A binder to this site has to cover a small hydrophobic patch while satisfying the lysines, arginines, glutamates and exposed backbone around it. The target was an ArnR1-like winged helix-turn-helix domain-containing protein from a marine sediment metagenome. All structures and outcomes here were computed, and none was measured at the bench.

Target sequence: MLTETERAVLEEIGTKSPQTLAQLKRNLDPNPMVGTETILGGLKRLRSVLEELVAKGLLSSQQDSGAPTKYSITAKGMRELNS

Starting antibody Fv: VH: EVQLQQSGPELVKPGASVKMSCKASGYIRTKYALHWNKQSHGKSLEWIGYIDLYSGQTGYNHKFKGKATLTVDKSSSTAYMDVRTLTSEDSAVYYCGRLTTSSNDYWGQGTTLTVSS VL: DVLMTQTPLSLPVSLGDQASISCRSSQTLLDSDGDTDLEWYLQKPGQSPKLLIYKVSNRASGVPDRFSGSGSGTDFTLKISRVEAEDLGVYYCFQDFRDTLTFGGGTKLEIK

The predicted pose of the binder on its target:
Amino acid sequence: MLTETERAVLEEIGTKSPQTLAQLKRNLDPNPMVGTETILGGLKRLRSVLEELVAKGLLSSQQDSGAPTKYSITAKGMRELNS
Amino acid sequence: EVQLQQSGPELVKPGASVKMSCKASGYIRTKYALHWNKQSHGKSLEWIGYIDLYSGQTGYNHKFKGKATLTVDKSSSTAYMDVRTLTSEDSAVYYCGRLTTSSNDYWGQGTTLTVSS
Amino acid sequence: DVLMTQTPLSLPVSLGDQASISCRSSQTLLDSDGDTDLEWYLQKPGQSPKLLIYKVSNRASGVPDRFSGSGSGTDFTLKISRVEAEDLGVYYCFQDFRDTLTFGGGTKLEIK
């Protein structure tokens, strides 16, 4: 069963794939002047959530040499969002 | 209650394209992916891909890339599948379904495609 | 791609018999958190497929307890303790390990 935070991250990537960590943080916090740390708490926590979702097979990740890691939703992830 | 209504049967010639539809009623979620499946006569199901009715996000079985294209009309909650360059191998019943990792799934009634010269 | 192999292809039974259907995957379906999204679908004659079992052993809503699923890794089994006429149709196993969604070849349950 996904945590509320894990589901929110999965939903965002399900809307738009692929995303880097920086893109995802920006999309989950669309107005930096408002300050929405309550969703995730920061980049370290967001990375941990992404790694867990990859481990569960709900996301896939790809990292080219010298580039940021990109995360994409899997077909399993989309079926999870239907649940 | 969710219902998926698919378009009627199609009889087409080889080389043509066909566009079939799947309309979702009772749509109440911001995530609602429809999965398309092919079932040739007397054979198993083959997953084609998904499309999310809200975002238009798609994912395809690599076997069907270039063959099938999924689109959505978000205002009518209707997904479309375009199958191009038809051959007799494309003759099948095509299903749309809301597949889940939990206890509730919903399937359309199927669209029968017959490709005949 | 993960290949799903079902046996038998056809399973003739008498009403009241126990039925057993096997599904084998070409790769382990156990993910890193110990979960396995192996499912069974039933397609009754003239109908669309319908989910029967999810996550190896959980019955979908409205599925009678005479249906049970088991297995792990690459080997999975669906059992029907006492076959009834309404159980006739084609049974498919299904997996969604990562990016691939694959159905087995099907097992037709039919009366002798």

Numbering runs sequentially along each chain. In the starting model, VH Ala33, Tyr50 and Asp52 surrounded target Met78, while CDR-H3 followed the target's last helix from Arg79 to Ser83. The light chain supplied negative charge, pairing VL Asp31 and Asp37 with target Lys76, and VL Glu39 and Asp96 with target Arg79.

The first mutant, VH D52Q in CDR-H2, was a better predicted binder than the start. Aspartate had simply rested against target Met78; glutamine kept that contact and added a hydrogen bond to the backbone of target Gly14. A longer, neutral side chain probably suited the hydrophobic surroundings better. Nearby, VH Tyr54 took over from VH Lys31 against target Thr15. This became the running best.

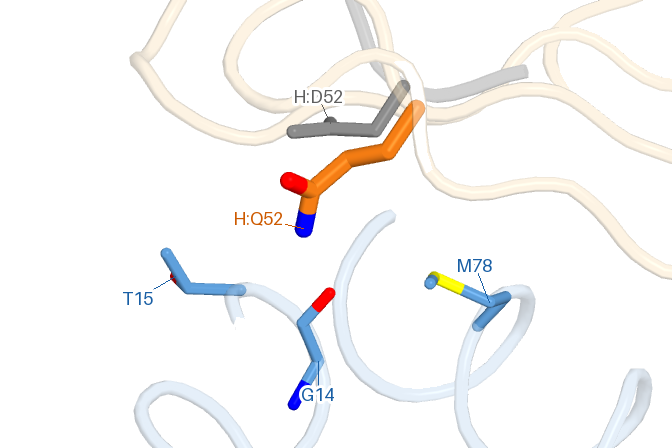
VH D52Q is shown with the old side chain gray, the new one orange, and target Gly14, Thr15 and Met78 blue. Here and below, any dashes link polar atoms that lie close in one sampled model; only those that persist from model to model count as bonds in the text.

Combining VH A33T, H35Y and S55I gave a far poorer predicted binder. VH Ala33 had lain against target Met78, VH His35 against Arg79, and VH Ser55 against Thr15. Every replacement was larger, so crowding was plausible, but the mutant could not be placed reliably on the target.

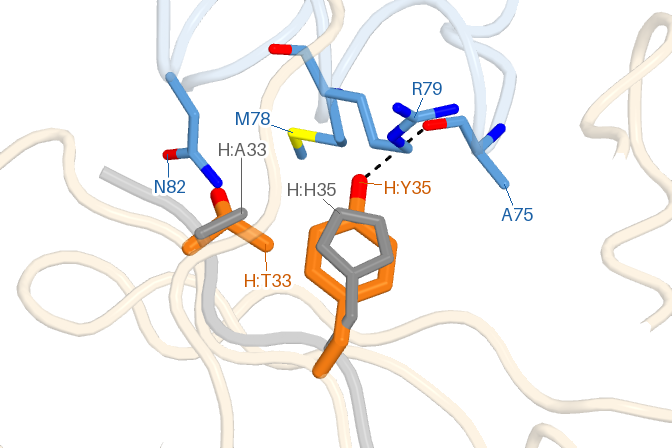
VH H35Y and A33T appear with target Ala75, Met78, Arg79 and Asn82.

VL F97L, in CDR-L3, underperformed the running best in silico. Phenylalanine had made no consistent target contact, and leucine only grazed target Gly57 and Lys76. Neighbouring VL Asp99 lost a hydrogen bond to the target backbone while VL Arg98 gained one, suggesting that the ring helped shape the loop.

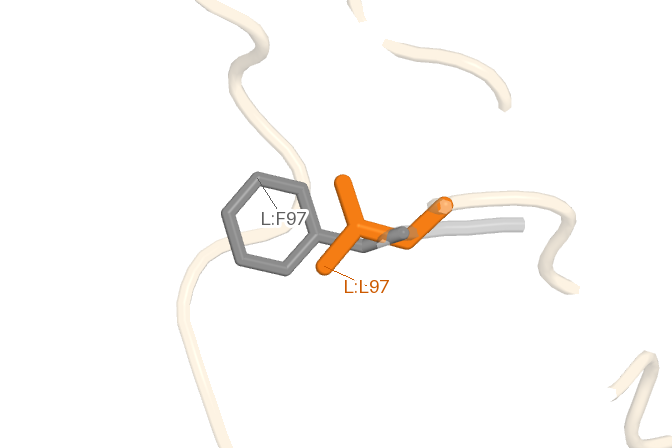
VL F97L is shown with no target residue near enough to draw.

With VH Y32L, Q52N and L99Y, the modelled interface deteriorated sharply, leaving no dependable binding mode. VH Tyr32 had touched target Asn82, and VH Leu99 had lain along target Arg79. Tyrosine may have been too bulky at VH 99, or asparagine at VH 52 too short to reach target Gly14, but the effects could not be separated.

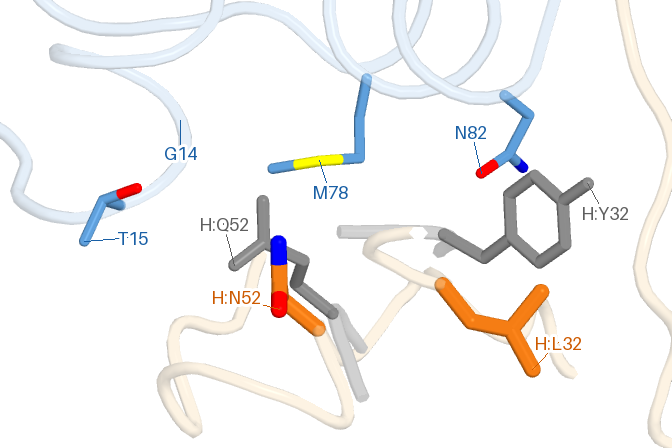
VH Q52N and Y32L are drawn with target Gly14, Thr15, Met78 and Asn82.

The mutant joining VH L99K and S103N to VL E39Y and F94I was expected to be a much weaker binder. Its position on the target was uncertain. VH Leu99, VL Glu39 and VL Phe94 had all engaged target Arg79, and removing a carboxylate while adding a lysine probably made that pocket inhospitable to arginine.

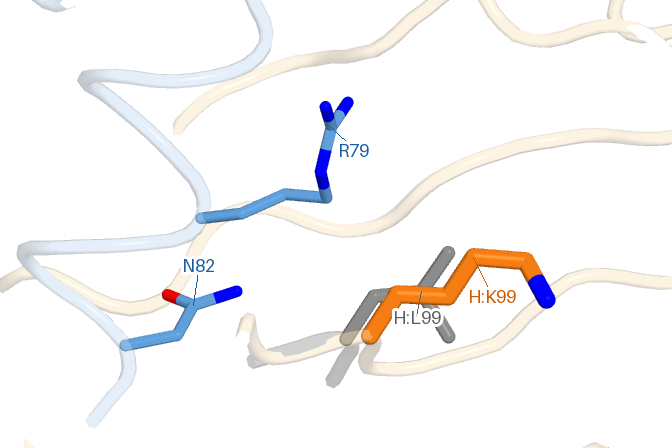
VH L99K is seen beside target Arg79 and Asn82.

VH Y50F left predicted binding essentially unchanged. Either ring covered target Ala75 and Met78, so the hydroxyl appeared to matter little at this stage. The running best kept its tyrosine.

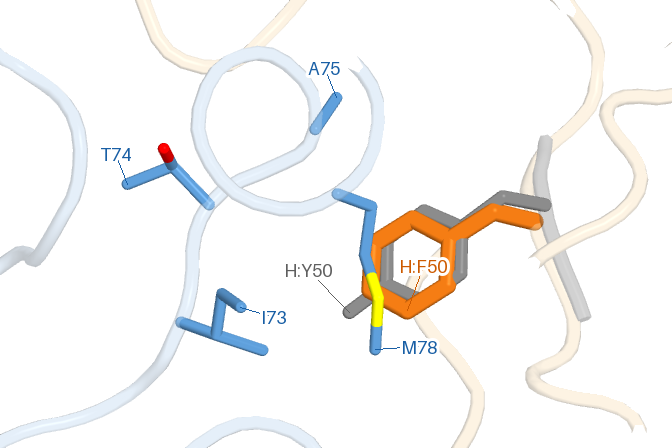
VH Y50F appears with target Ile73, Thr74, Ala75 and Met78.

VH Q52L and L99E, together with VL D33E, underperformed badly in silico and yielded no trustworthy complex. Leucine could not reproduce glutamine's hydrogen bond to target Gly14, and glutamate at VH 99 replaced a hydrophobic contact with charge. VL Asp33 had already been near target Glu52, where a longer acid might have increased repulsion.

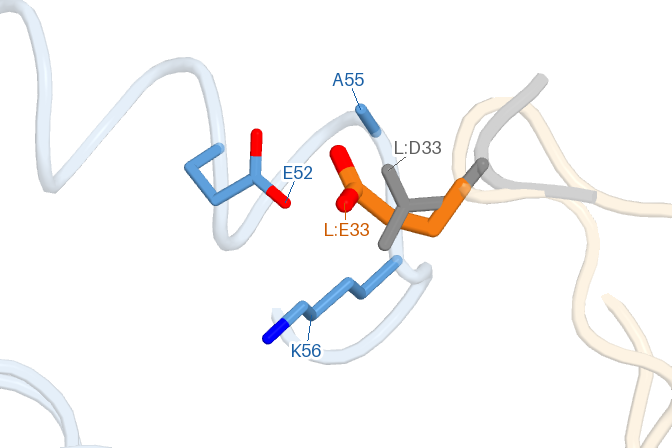
VL D33E is overlaid on the earlier design's pose, with target Glu52, Ala55 and Lys56.

When VH K31N and S102G were combined with VL L29V, the modelled interface improved. VH Lys31 had only brushed target Glu11 and Thr15, whereas asparagine hydrogen-bonded to Glu11. VH Arg29 also gained hydrogen bonds to the backbone of target Leu81, Asn82 and Ser83. VH Gly102 gave up a backbone hydrogen bond to target Ser83, and VL 29 stayed out of steady contact. A better-seated CDR-H1 was a plausible explanation, though no substitution was isolated. All three entered the running best.

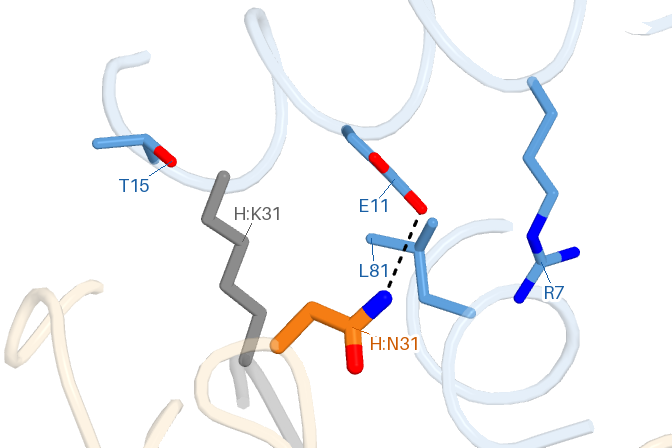
VH K31N is shown among target Arg7, Glu11, Thr15 and Leu81.

VH A33P, Q52F and L99V made a much poorer predicted binder, with no reliable placement. The backbone of VH Ala33 had hydrogen-bonded to target Asn82, an arrangement that proline, lacking an amide hydrogen, could disrupt. VH Gln52 by now only lay against target Met78, where phenylalanine may have been too large, while valine offered less reach towards target Arg79.

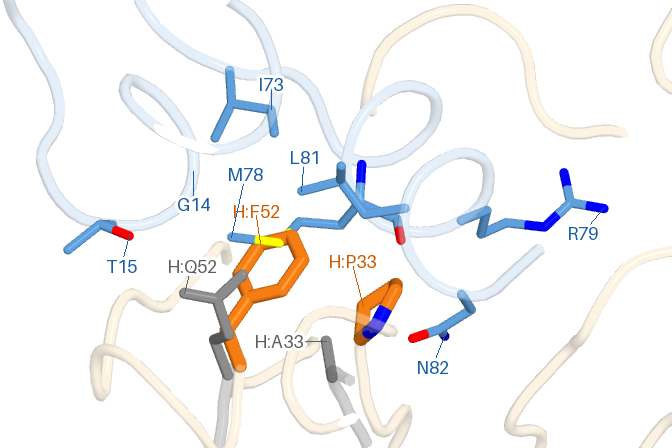
VH Q52F and A33P are laid onto the earlier design's pose, near target Gly14, Met78, Arg79 and Asn82.

The reversions VH N31K and Q52D, accompanied by VL D96S, were expected to give a far weaker binder. Lysine regained contact with target Thr15 and Leu81 but lacked asparagine's hydrogen bond to Glu11. Aspartate put a charge back beside target Met78, and serine replaced a salt bridge to target Arg79 with a hydrogen bond. Undoing the earlier gain at VH 52 probably contributed.

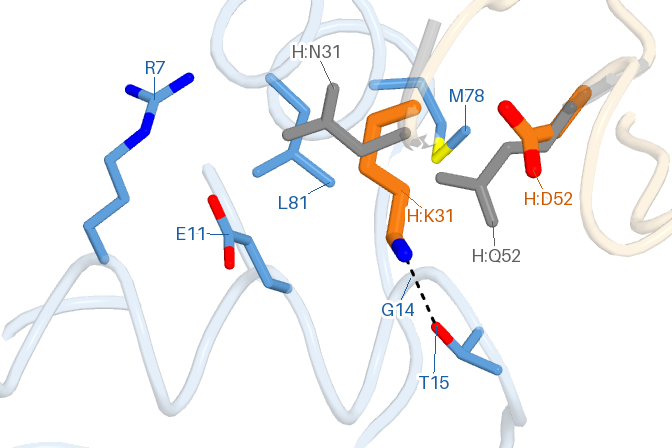
VH N31K and Q52D appear with target residues including Glu11, Thr15, Met78 and Leu81.

VL D37E, E39D and D99N performed on a par with the running best in silico and were not retained. The salt bridge from VL 37 moved from target Lys76 to Arg79, and the shorter acid at VL 39 still reached Arg79. VL Asn99 added a hydrogen bond to the backbone of target Ala75, perhaps offset by lost CDR-H3 contacts.

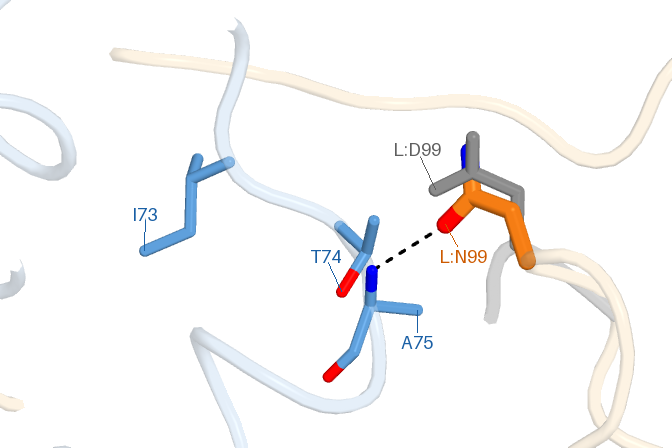
VL D99N is drawn beside target Ile73, Thr74 and Ala75.

With VH R29I, VH R98D and VL D37Y, the modelled interface deteriorated severely, and no convincing complex emerged. Isoleucine could not copy the hydrogen bonds from VH Arg29 to the target's terminal backbone, nor tyrosine the salt bridge to target Lys76. VH Arg98 had sat against target Asn82, and an acid may have been unwelcome at that carbonyl-rich helix end.

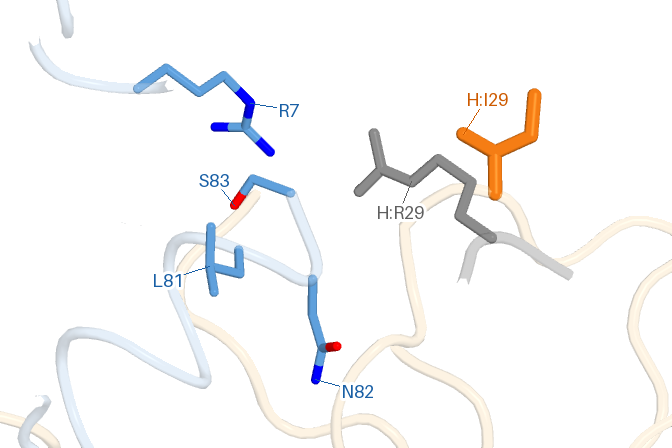
VH R29I is superposed on the earlier design's pose, with target Arg7, Leu81, Asn82 and Ser83.

VL F97L, repeated on the newer running best, was again a poorer predicted binder. Leucine merely skimmed target Lys76, where phenylalanine had made no lasting contact, and distant VH Arg29 lost its hydrogen bonds to target Leu81 and Asn82. The local contacts did not explain the decline.

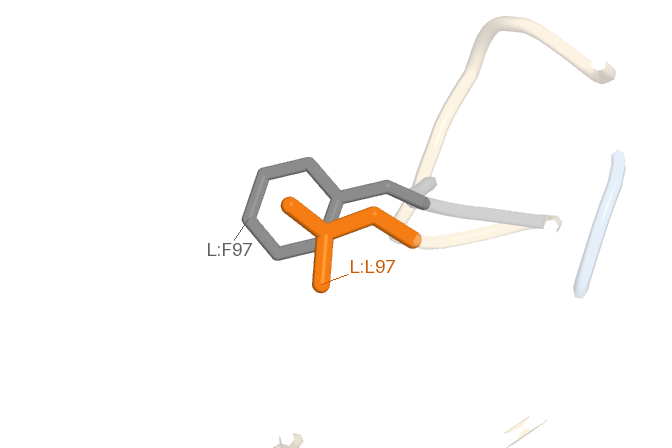
VL F97L appears without target residues, none lying close enough to draw.

On its own, VL D96S made no appreciable difference to predicted binding and was set aside. Serine traded the salt bridge to target Arg79 for a hydrogen bond, and VL Asp37 switched from target Lys76 to Arg79, perhaps compensating. This pointed to the VH reversions as the likelier cause of the earlier loss involving D96S.

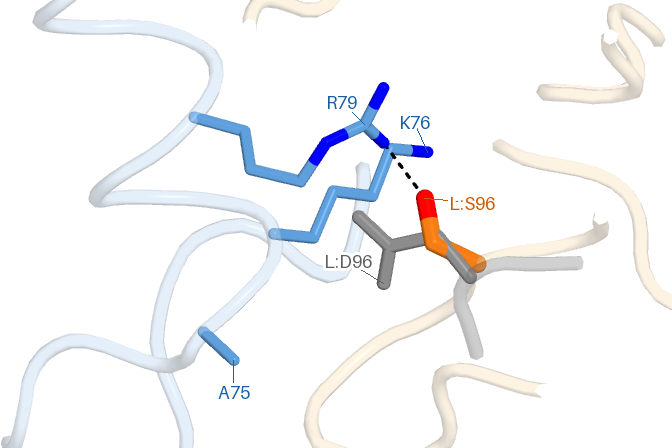
VL D96S is shown with target Ala75, Lys76 and Arg79.

The CDR-H3 mutant VH T101S was expected to be a weaker binder. Serine preserved the hydrogen bonds to target Arg79, Glu80 and Ser83, but lost threonine's close packing against Arg79 and Glu80. The two residues differ by just a methyl group, which apparently filled useful space against the helix.

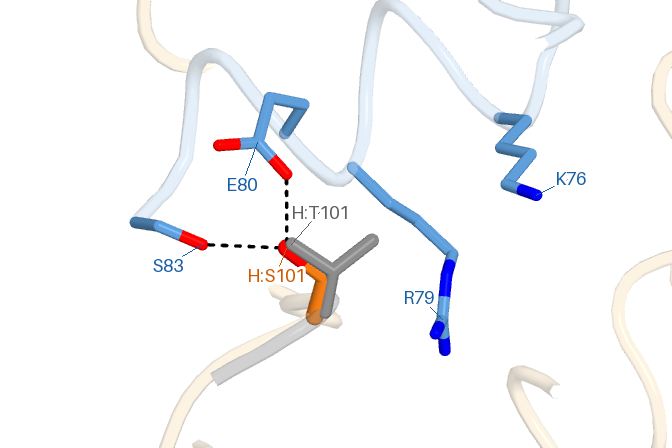
VH T101S is seen with target Lys76, Arg79, Glu80 and Ser83.

VH R29Y with VL D31E and D37A roughly matched the running best in silico and did not replace it. Tyrosine lost arginine's hydrogen bonds to the target backbone but also removed a positive charge near target Arg7, so the effects may have cancelled. VL Glu31 maintained a salt bridge to target Lys76, which perhaps made the one lost at VL 37 dispensable.

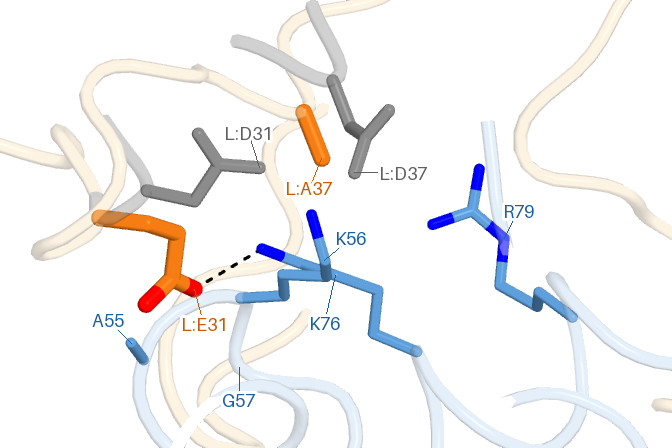
VL D31E and D37A appear with target residues including Lys56, Lys76 and Arg79.

VH Y32L with VL D37N, D96S and T100P outperformed the running best in silico, and all four were carried forward. VL Asn37 held target Lys76 by a hydrogen bond instead of a salt bridge. VL Ser96 only grazed target Lys76 and Arg79, VH Leu32 loosened the contact with target Asn82, and VL Pro100, like threonine, made no steady contact.

The gains lay elsewhere: VH Asn31 settled against target Glu11 and hydrogen-bonded to the Leu81 backbone, VH His35 reached target Ala75, and VL Asp33 no longer sat close to target Glu52. The loops may have reseated, but no single substitution could be credited.

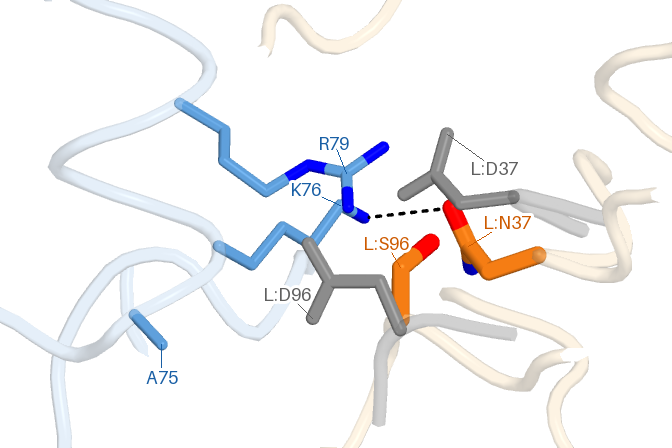
VL D96S and D37N are drawn with target Ala75, Lys76 and Arg79.

VH L32F, S55V and T100M produced a far poorer predicted binder. Each new residue kept its predecessor's contacts, including those of VH 100 with target Arg79, Asn82 and Ser83. However, VH Asn31 lost its hold on target Glu11 and its packing against Leu81, so the added bulk may have displaced CDR-H1.

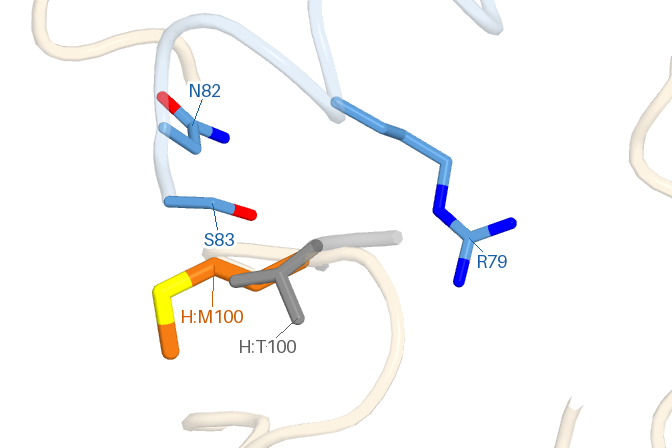
VH T100M is shown beside target Arg79, Asn82 and Ser83.

The overall best design carried VH K31N, Y32L, D52Q and S102G with VL L29V, D37N, D96S and T100P. Its interface was modelled with confidence, and it was expected to be a much stronger binder than the start.

Its sequence: VH: EVQLQQSGPELVKPGASVKMSCKASGYIRTNLALHWNKQSHGKSLEWIGYIQLYSGQTGYNHKFKGKATLTVDKSSSTAYMDVRTLTSEDSAVYYCGRLTTGSNDYWGQGTTLTVSS VL: DVLMTQTPLSLPVSLGDQASISCRSSQTVLDSDGDTNLEWYLQKPGQSPKLLIYKVSNRASGVPDRFSGSGSGTDFTLKISRVEAEDLGVYYCFQSFRDPLTFGGGTKLEIK

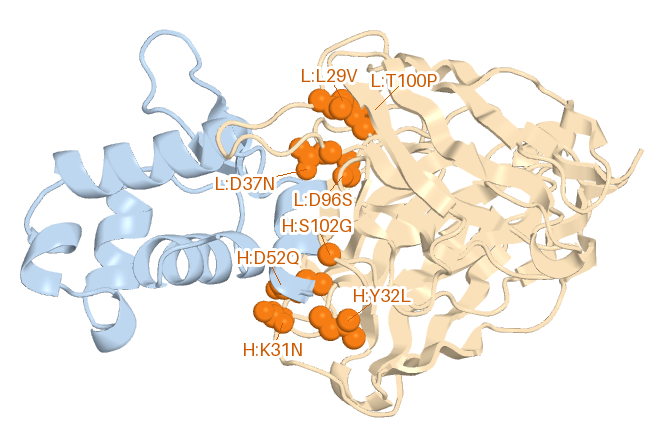
The whole final complex shows the target in pale blue and the binder in pale orange, with side chains that differ from the start as orange spheres.

Taken together, the predictions favoured a close, uncharged cover over target Ala75 and Met78: alanine at VH 33, aromatic rings at VH 47 and 50, and glutamine at VH 52, the only substitution to improve the design on its own. At the edge of the site they favoured VH Asn31 hydrogen-bonded to target Glu11, though that evidence came from combinations. Along the last helix they preferred threonine to serine at VH 101, and retained leucine at VH 99.

For the target's basic residues, the favoured designs kept an acid at VL 31 for Lys76 and at VL 39 for Arg79, while neutral polar residues served at VL 37 and 96, so more salt bridges did not necessarily mean stronger predicted binding. The models argued against leucine in place of VL Phe97, despite its sparse contacts. They also disfavoured every mutant that enlarged VH Ala33 or Ser55 or replaced VH Leu99, although those substitutions were only ever tested alongside others.